Mutating an antibody Fv against an Actinomycetes helix-turn-helix regulator

The target is a helix-turn-helix transcriptional regulator from Actinomycetes, possibly one domain of it: MVIFRRLLGEVLRAQRIRQGRTLRQVSADARVSLGYISEIERGQKEASSELLAALCAALDVPLSEILSEVSDAVALEEAALAMQLEDVTLDTTAMEQPLPDAGPRSGDVVASAA

The starting Fv, numbered sequentially along its heavy (H:) and light (L:) chains, whose prefixes set its residues apart from the target's: VH: EVQLQESGAELVRPGTSVKMSCKAAGYTFTSYYMGWVKQRPGHGLEWIGDIYPRNGKTNYNEKFKGKATLTADTSSSTAYMQLSSLTSEDSALYYCARLTDDSLGAMDYWGQGTLVTVSA VL: DIVMTQSPASLSASVGETVTITCRASENIDTLLTWYQQKQGKSPQLLVYNADNLAEGVPSRFSGSGSGTQFSLKINSLQPEDFGSYYCQHDFLGTITFGTGTKLEIK

Predicted structure:
Amino acid sequence: MVIFRRLLGEVLRAQRIRQGRTLRQVSADARVSLGYISEIERGQKEASSELLAALCAALDVPLSEILSEVSDAVALEEAALAMQLEDVTLDTTAMEQPLPDAGPRSGDVVASAA
Amino acid sequence: EVQLQESGAELVRPGTSVKMSCKAAGYTFTSYYMGWVKQRPGHGLEWIGDIYPRNGKTNYNEKFKGKATLTADTSSSTAYMQLSSLTSEDSALYYCARLTDDSLGAMDYWGQGTLVTVSA
Amino acid sequence: DIVMTQSPASLSASVGETVTITCRASENIDTLLTWYQQKQGKSPQLLVYNADNLAEGVPSRFSGSGSGTQFSLKINSLQPEDFGSYYCQHDFLGTITFGTGTKLEIK
């Protein structure tokens, strides 16, 4: 399952670290406690609209850029999940290779195959 | 390993200034705030202020604005504190300490302290 | 301005006893509370951060707890090296405040 608050936290943390900034500096600039920022970055709390705006302003990054990075991260996880489900389906299909006596399409039934 | 070595004891006259140093080793000096803490007998610990050596940004306790001036020299990995217009109230032990995000702003390593004695 | 008040101000105890020291914040600080130990004649040392996380190398007989405005440091089975002073601390938006301190003396 794709979890928005986790990916948002990761994007915000990566942006802060890329700028060489400490939690303490962002806390002072955003006027948000160190604890709240740490929990947001670790995906432990949801950022309110106001909190997110304050963090983006403190990082001097447009909200649209942050949301674009989160969108990319979400897309990657959705693609990975789709491939995981596809792999399970392929394994099921391989296990259902046509059985000799079951007729032409009974091999479509899920069966184990190596 | 992280080490903070402070300069030696100072015996100074009222109305003068003193400048003490804190030399850092064993970590990236520019990546951590360096804090300064005052301790007088019976008065516990008082935060004076801190400095981020990469860009020289400082935070001061309002009580010490005008009294303390914090600077850092990144080429020598040394933080400095100057105390001005000294009075007997400034006689204390002064620590430098490194602040870390890993412990949410806690001071994880401390110097040995610089004793300042203000005497007529 | 956040005020950090410790109690008791001083405490006498014997080796092997269990003691509890408290720190009260004037405002809700969630879990952003740090404990330091200062042995006689030595620099302070980080003991606990974020209310209940032991710093590296701190013996497990120490434990921190609390949230909001009320915090405790518990020392089980006191050892001779545990005597000294204990301070709590909070960092509010770049302003650091220490508690009033608790001196733990050998009985």

All structures and changes in binding described here come from computation, not experiment.

1. What does H:p.Tyr52Gly + H:p.Asp101Gly do to the starting design? H:Tyr52, in CDR-H2, hydrogen-bonds to the backbone of target Gly20 and lies against Thr22 and Gln25. H:Asp101, in CDR-H3, forms a salt bridge with Arg16, touches Thr22 and Leu23, and hydrogen-bonds to the Leu23 backbone. The variant ranks far lower and has no reliable pose. Glycine cannot replace those side-chain contacts and may loosen both loops, though the blame cannot be divided between the mutations.

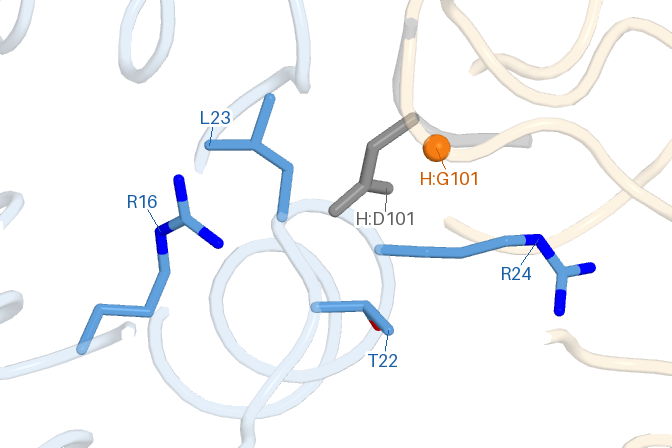
H:p.Asp101Gly near Arg16, Thr22, Leu23 and Arg24, overlaid on the earlier pose, with the old side chain in gray, the new residue in orange and the target in blue. Each close-up shows one of several predicted models, with close polar atoms joined by dashes; the discussion ignores those that don't recur across predictions.

2. How does H:p.Ser31Thr + H:p.Asp50Trp fare? H:Ser31, in CDR-H1, only grazes Thr22, while H:Asp50, in CDR-H2, makes a salt bridge with Arg24. The pair is predicted to destabilize the complex greatly, leaving its arrangement uncertain. Trading the arginine's acidic partner for a bulky neutral ring seems the likelier cause, but neither mutation is tested alone.

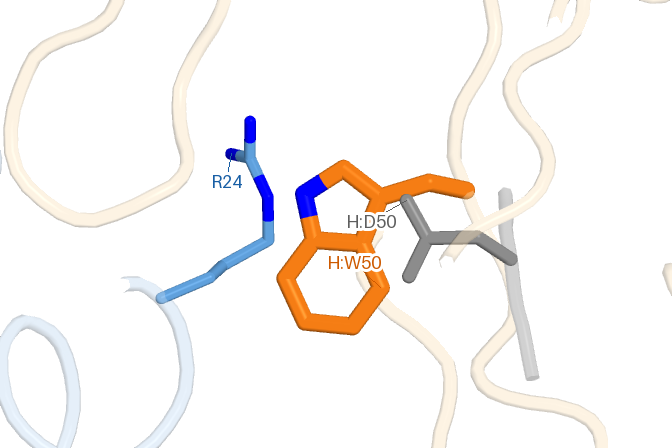
H:p.Asp50Trp beside target Arg24.

3. What follows from H:p.Asp50Asn + L:p.Gly94Asn? Both old residues engage Arg24, H:Asp50 through its charge and L:Gly94, in CDR-L3, through a backbone hydrogen bond. The modelled interaction gets much weaker, and no trustworthy pose emerges. Asparagine keeps the size of aspartate without its charge, and a side chain at L:94 could disturb the loop, so either mutation may be responsible.

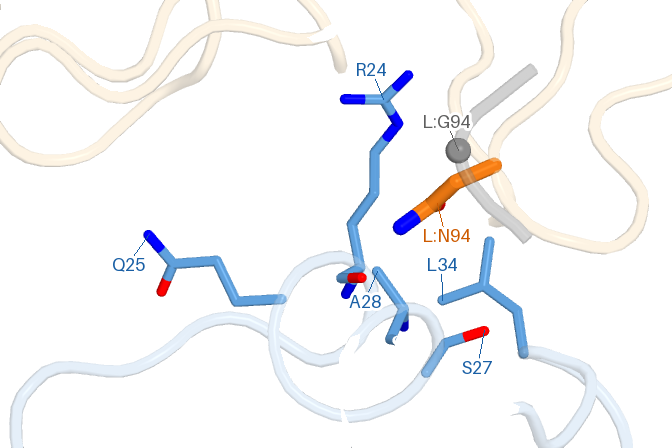
L:p.Gly94Asn overlaid on the earlier pose, near target Arg24, Gln25, Ser27, Ala28 and Leu34.

4. What is the effect of H:p.Leu104Lys? This CDR-H3 leucine brushes Leu23, Leu34 and Ser38. The variant is predicted to bind far more weakly and cannot be placed with confidence. Plausibly, a positive charge is unwelcome next to hydrophobic leucines on an arginine-rich surface.

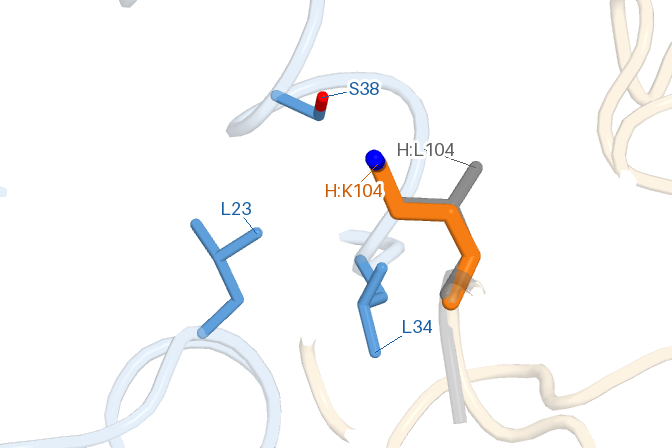
H:p.Leu104Lys with target Leu23, Leu34 and Ser38.

5. Where does H:p.Tyr52His + H:p.Asp101Leu rank? The old residues are again the tyrosine bonded to Gly20 and the aspartate bonded to Arg16 and Leu23. It ranks far below the current lead, still the starting design, with no dependable pose. Histidine has a shorter reach than tyrosine, and leucine offers neither charge nor side-chain hydrogen bonds. Together with step 1, this suggests that at least one of these positions needs its particular polar chemistry.

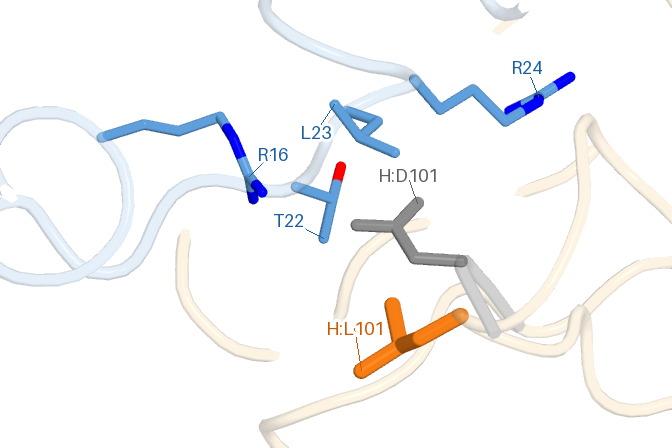
H:p.Asp101Leu overlaid on the earlier pose, near target Arg16, Thr22, Leu23 and Arg24.

6. What happens with H:p.Asp50Tyr + L:p.Asp30Phe? H:Asp50 pairs with Arg24, and L:Asp30, in CDR-L1, lightly touches Tyr36. The modelled interaction becomes far weaker, and the binding geometry is unresolved. Removing two acids may reduce attraction to this basic patch, although their separate effects are unknown here.

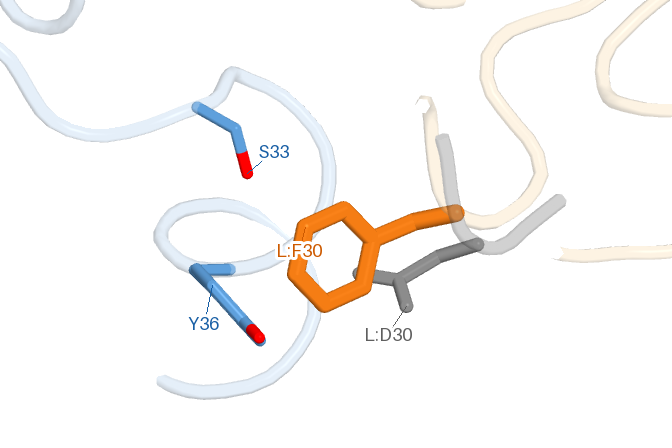
L:p.Asp30Phe overlaid on the earlier pose, near target Ser33 and Tyr36.

7. How does H:p.Ser31Asp compare with the current lead? The serine makes only glancing contact with Thr22. The variant ranks lower and lacks a convincing pose. The contacts do not explain why, but evidently an extra acid does not help just anywhere.

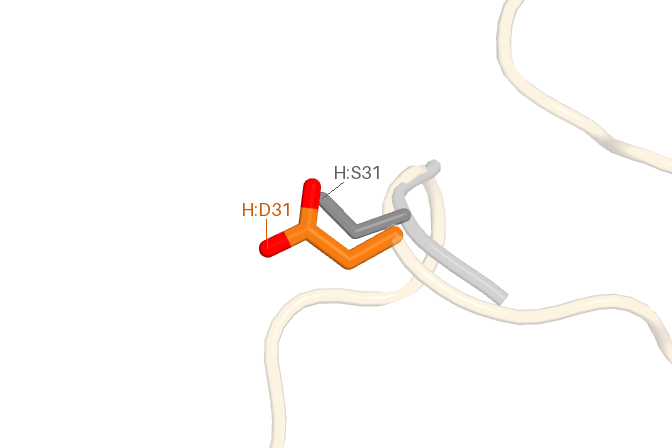
H:p.Ser31Asp overlaid on the earlier pose, with no target residue close enough to draw.

8. What comes of L:p.Leu32Asp? This CDR-L1 leucine skims Leu34 and Gly35. The mutation is predicted to destabilize the complex severely, and the pose is uncertain. In this design, the aspartate may pay for leaving water without settling against polar partners.

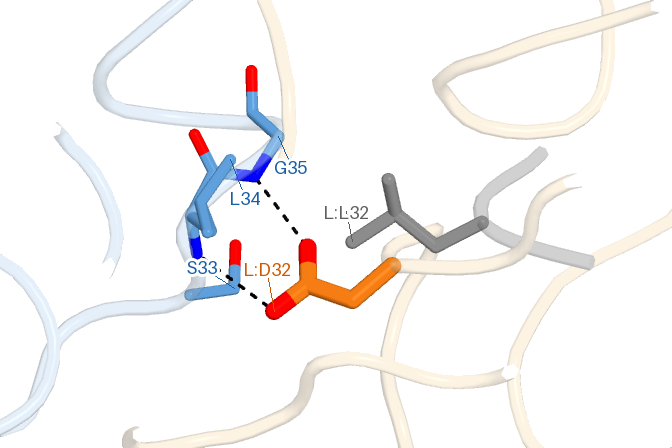
L:p.Leu32Asp beside target Ser33, Leu34 and Gly35.

9. What does H:p.Tyr33Glu change? The tyrosine, in CDR-H1, rests against Arg24 and Gln25. The variant is predicted to bind far more tightly and becomes the current lead. H:Glu33 forms a salt bridge with Arg24, hydrogen-bonds to Thr22 and lies against both, while H:Tyr52 now also nestles against Gly20. The glutamate probably succeeds by supplying complementary charge and a hydrogen-bond acceptor where the ring offered mainly surface contact.

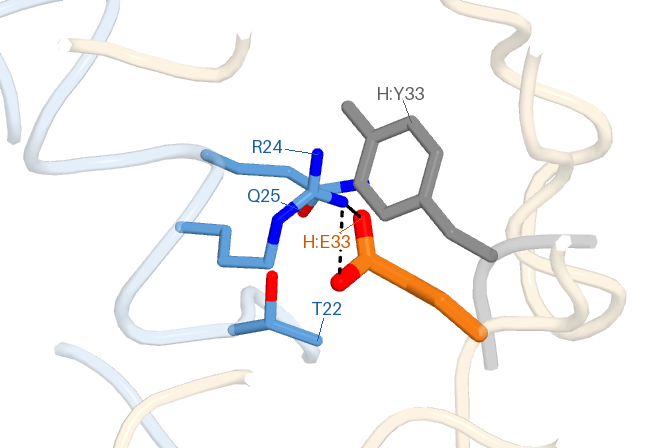
H:p.Tyr33Glu with target Thr22, Arg24 and Gln25.

10. With H:Glu33 in place, what does H:p.Arg54Lys + L:p.Leu93Gly do? H:Arg54, in CDR-H2, leans on Gly20, and L:Leu93, in CDR-L3, covers Arg31 and Val32. The modelled interaction gets much weaker. H:Lys54 scarcely reaches Gly20, and L:Gly93 merely brushes Ser27 and Ala28. L:Phe92 gains contact with Ser33, but H:Tyr52 loses both its hydrogen bond and its packing at Gly20. Thinner contact at both sites probably explains the drop, in unknown shares.

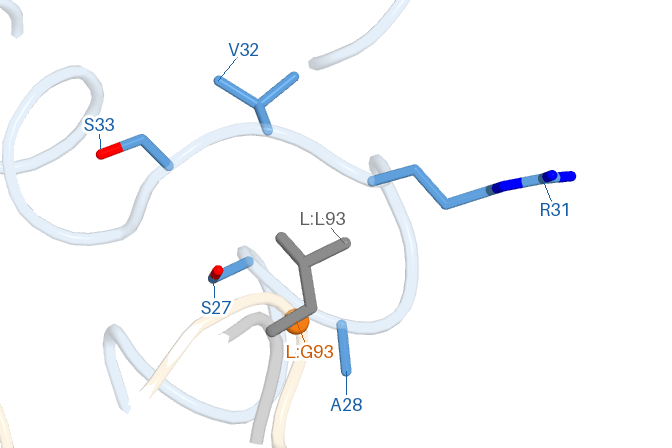
L:p.Leu93Gly near target Ser27, Ala28, Arg31, Val32 and Ser33.

11. How does the complex respond to H:p.Leu99Phe + L:p.Leu93Phe? H:Leu99, in CDR-H3, sits against Arg24, and L:Leu93 against Arg31 and Val32. The ranking is essentially unchanged, so the current lead stays. Each phenylalanine touches the same residues as the leucine it replaces. Both sites seem to accept a larger hydrophobic group, unless opposing effects cancel.

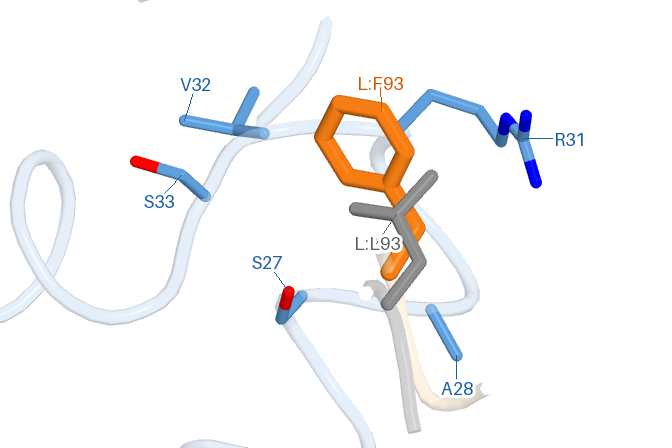
L:p.Leu93Phe near target Ser27, Ala28, Arg31, Val32 and Ser33.

12. What results from H:p.Glu33Asn + L:p.Gly94Thr? H:Glu33 bonds to Thr22 and Arg24, and the L:Gly94 backbone bonds to Arg24. The variant ranks far lower. H:Asn33 only grazes its neighbours, and H:Tyr52 no longer lies against Gly20. L:Thr94 keeps the backbone bond and adds contact with Arg24 and Ala28, while L:Leu32 meets Gly35 and L:Ile96 meets Arg24. The added packing apparently cannot make up for the glutamate's lost bonds, which fits step 9, though the threonine may carry its own cost.

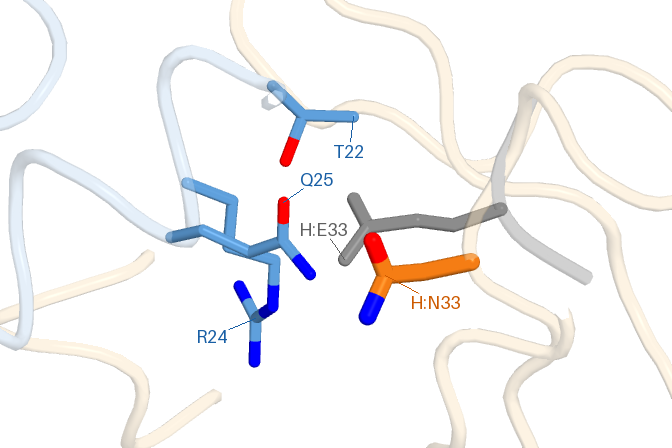
H:p.Glu33Asn with target Thr22, Arg24 and Gln25.

13. What about H:p.Arg54Tyr? The arginine lies against Gly20. Predicted binding stays about level, and the mutation is not carried forward. Tyrosine makes the same contact, suggesting that this position needs a broad side chain to cover the target's loop more than it needs a charge.

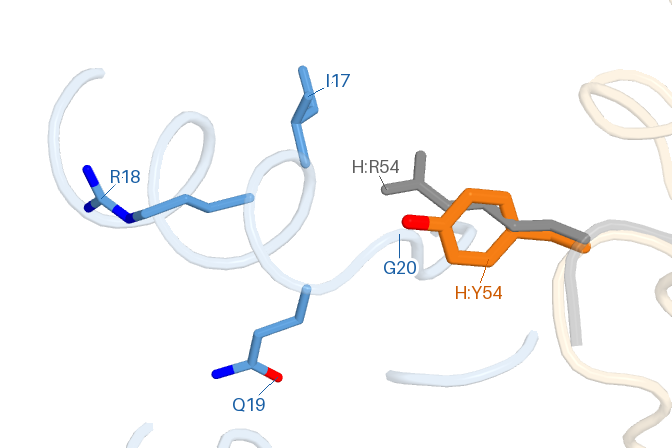
H:p.Arg54Tyr near target Ile17, Arg18, Gln19 and Gly20.

14. How does H:p.Asp50Tyr fare alone in the current lead? The aspartate shares Arg24 with H:Glu33. The modelled interaction gets weaker. H:Tyr50 rests against Arg24 without a salt bridge. New hydrogen bonds join H:Glu33 to Gln25 and the H:Gly105 backbone to Arg24, but the L:Gly94 bond to Arg24 and a salt bridge from H:Lys57 to target Asp29 disappear. Every variant that replaces H:Asp50 has ranked lower, so its charge likely matters. H:Glu33 may cushion the loss here.

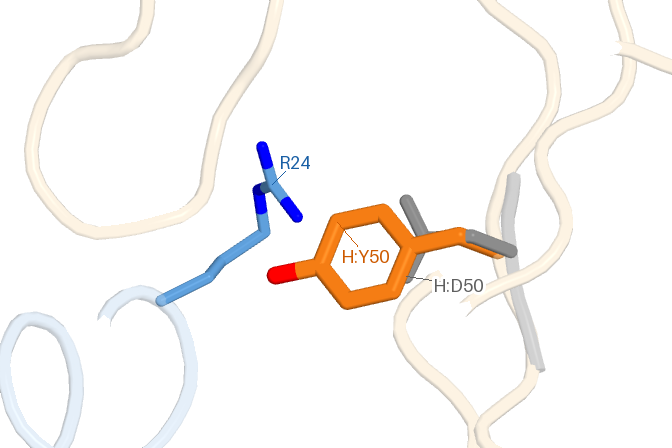
H:p.Asp50Tyr beside target Arg24.

15. What does H:p.Thr100Ser + L:p.Leu32Asp bring? H:Thr100, in CDR-H3, has no lasting target contact, and L:Leu32 lightly touches Leu34 and Gly35. The pair is predicted to stabilize the complex, and the variant becomes the current lead. H:Ser100 also makes no steady contact, but L:Asp32 lies against Ser33 and Leu34 and hydrogen-bonds to the backbone of Leu34 and Gly35. L:Asp30 now bonds to Ser33, and H:Leu104 settles against Ser38. H:Glu33 loses its packing against Arg24 while keeping the salt bridge, and the H:Lys57 link to Asp29 goes. An aspartate suits the exposed backbone NH groups at the start of a helix, a likely source of the gain. Yet the same mutation ranked far lower in step 8, so any benefit seems to depend on H:Glu33, H:Ser100 or both.

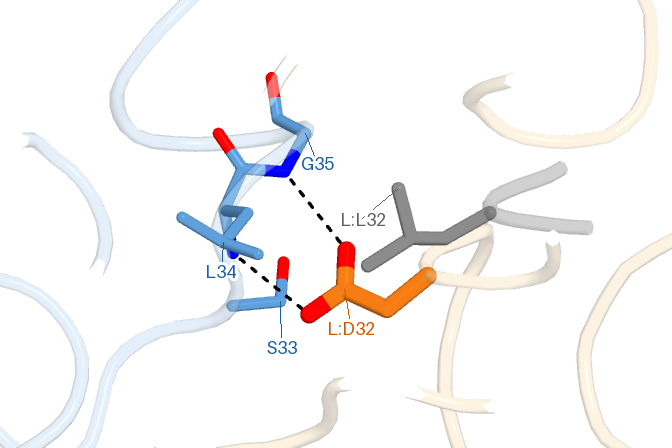
L:p.Leu32Asp beside target Ser33, Leu34 and Gly35.

16. What does L:p.Leu93Arg do to this lead? The leucine covers Arg31 and Val32. The variant is predicted to bind more weakly and is not kept. L:Arg93 still touches Arg31 but brings like charges together and gives up Val32, while H:Tyr52 loses its packing against Gly20. Repulsion and lost hydrophobic contact are the probable causes, consistent with phenylalanine being tolerated here.

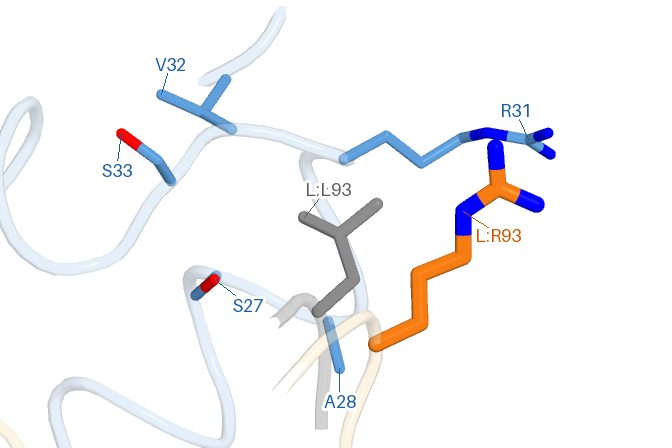
L:p.Leu93Arg near target Ser27, Ala28, Arg31, Val32 and Ser33.

The best design is the lead from step 15, carrying H:p.Tyr33Glu + H:p.Thr100Ser + L:p.Leu32Asp. It ranks far higher than the start, and its predicted interface is moderately confident.

Its sequence: VH: EVQLQESGAELVRPGTSVKMSCKAAGYTFTSYEMGWVKQRPGHGLEWIGDIYPRNGKTNYNEKFKGKATLTADTSSSTAYMQLSSLTSEDSALYYCARLSDDSLGAMDYWGQGTLVTVSA VL: DIVMTQSPASLSASVGETVTITCRASENIDTDLTWYQQKQGKSPQLLVYNADNLAEGVPSRFSGSGSGTQFSLKINSLQPEDFGSYYCQHDFLGTITFGTGTKLEIK

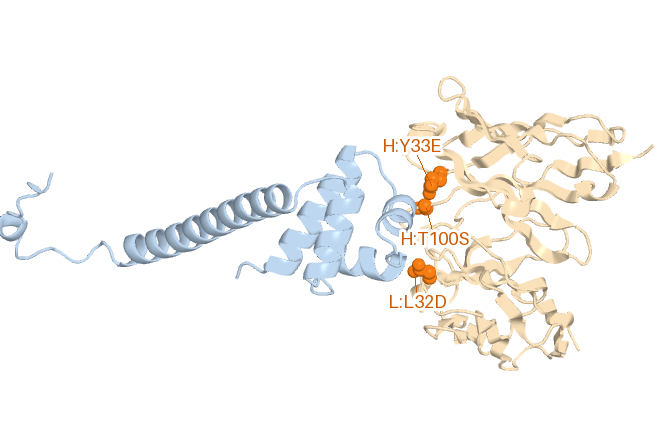
The whole final complex, with the target in pale blue, the binder in pale orange and the side chains that differ from the start as orange spheres.

The predictions favor a binder that surrounds target Arg24 with acids at H:33, H:50 and L:91, supported by the L:94 backbone and a hydrophobic side chain at H:99. Glutamate at H:33, which also reaches Thr22, gives the clearest gain. They favor keeping H:Asp101 against Arg16 and Leu23 and H:Tyr52 against the Gly20 loop, though these were only changed together, with arginine or tyrosine alongside at H:54. On the light chain, they favor leucine or phenylalanine at L:93 over Arg31 and Val32, and aspartates at L:30 and L:32 facing Ser33 to Gly35, the latter only in the company of H:Glu33 and H:Ser100. They disfavor neutralizing the acids at H:33 or H:50, stripping contact residues down to glycine, placing positive charge at H:104 or L:93, and adding an acid where it has no evident partner, as at H:31.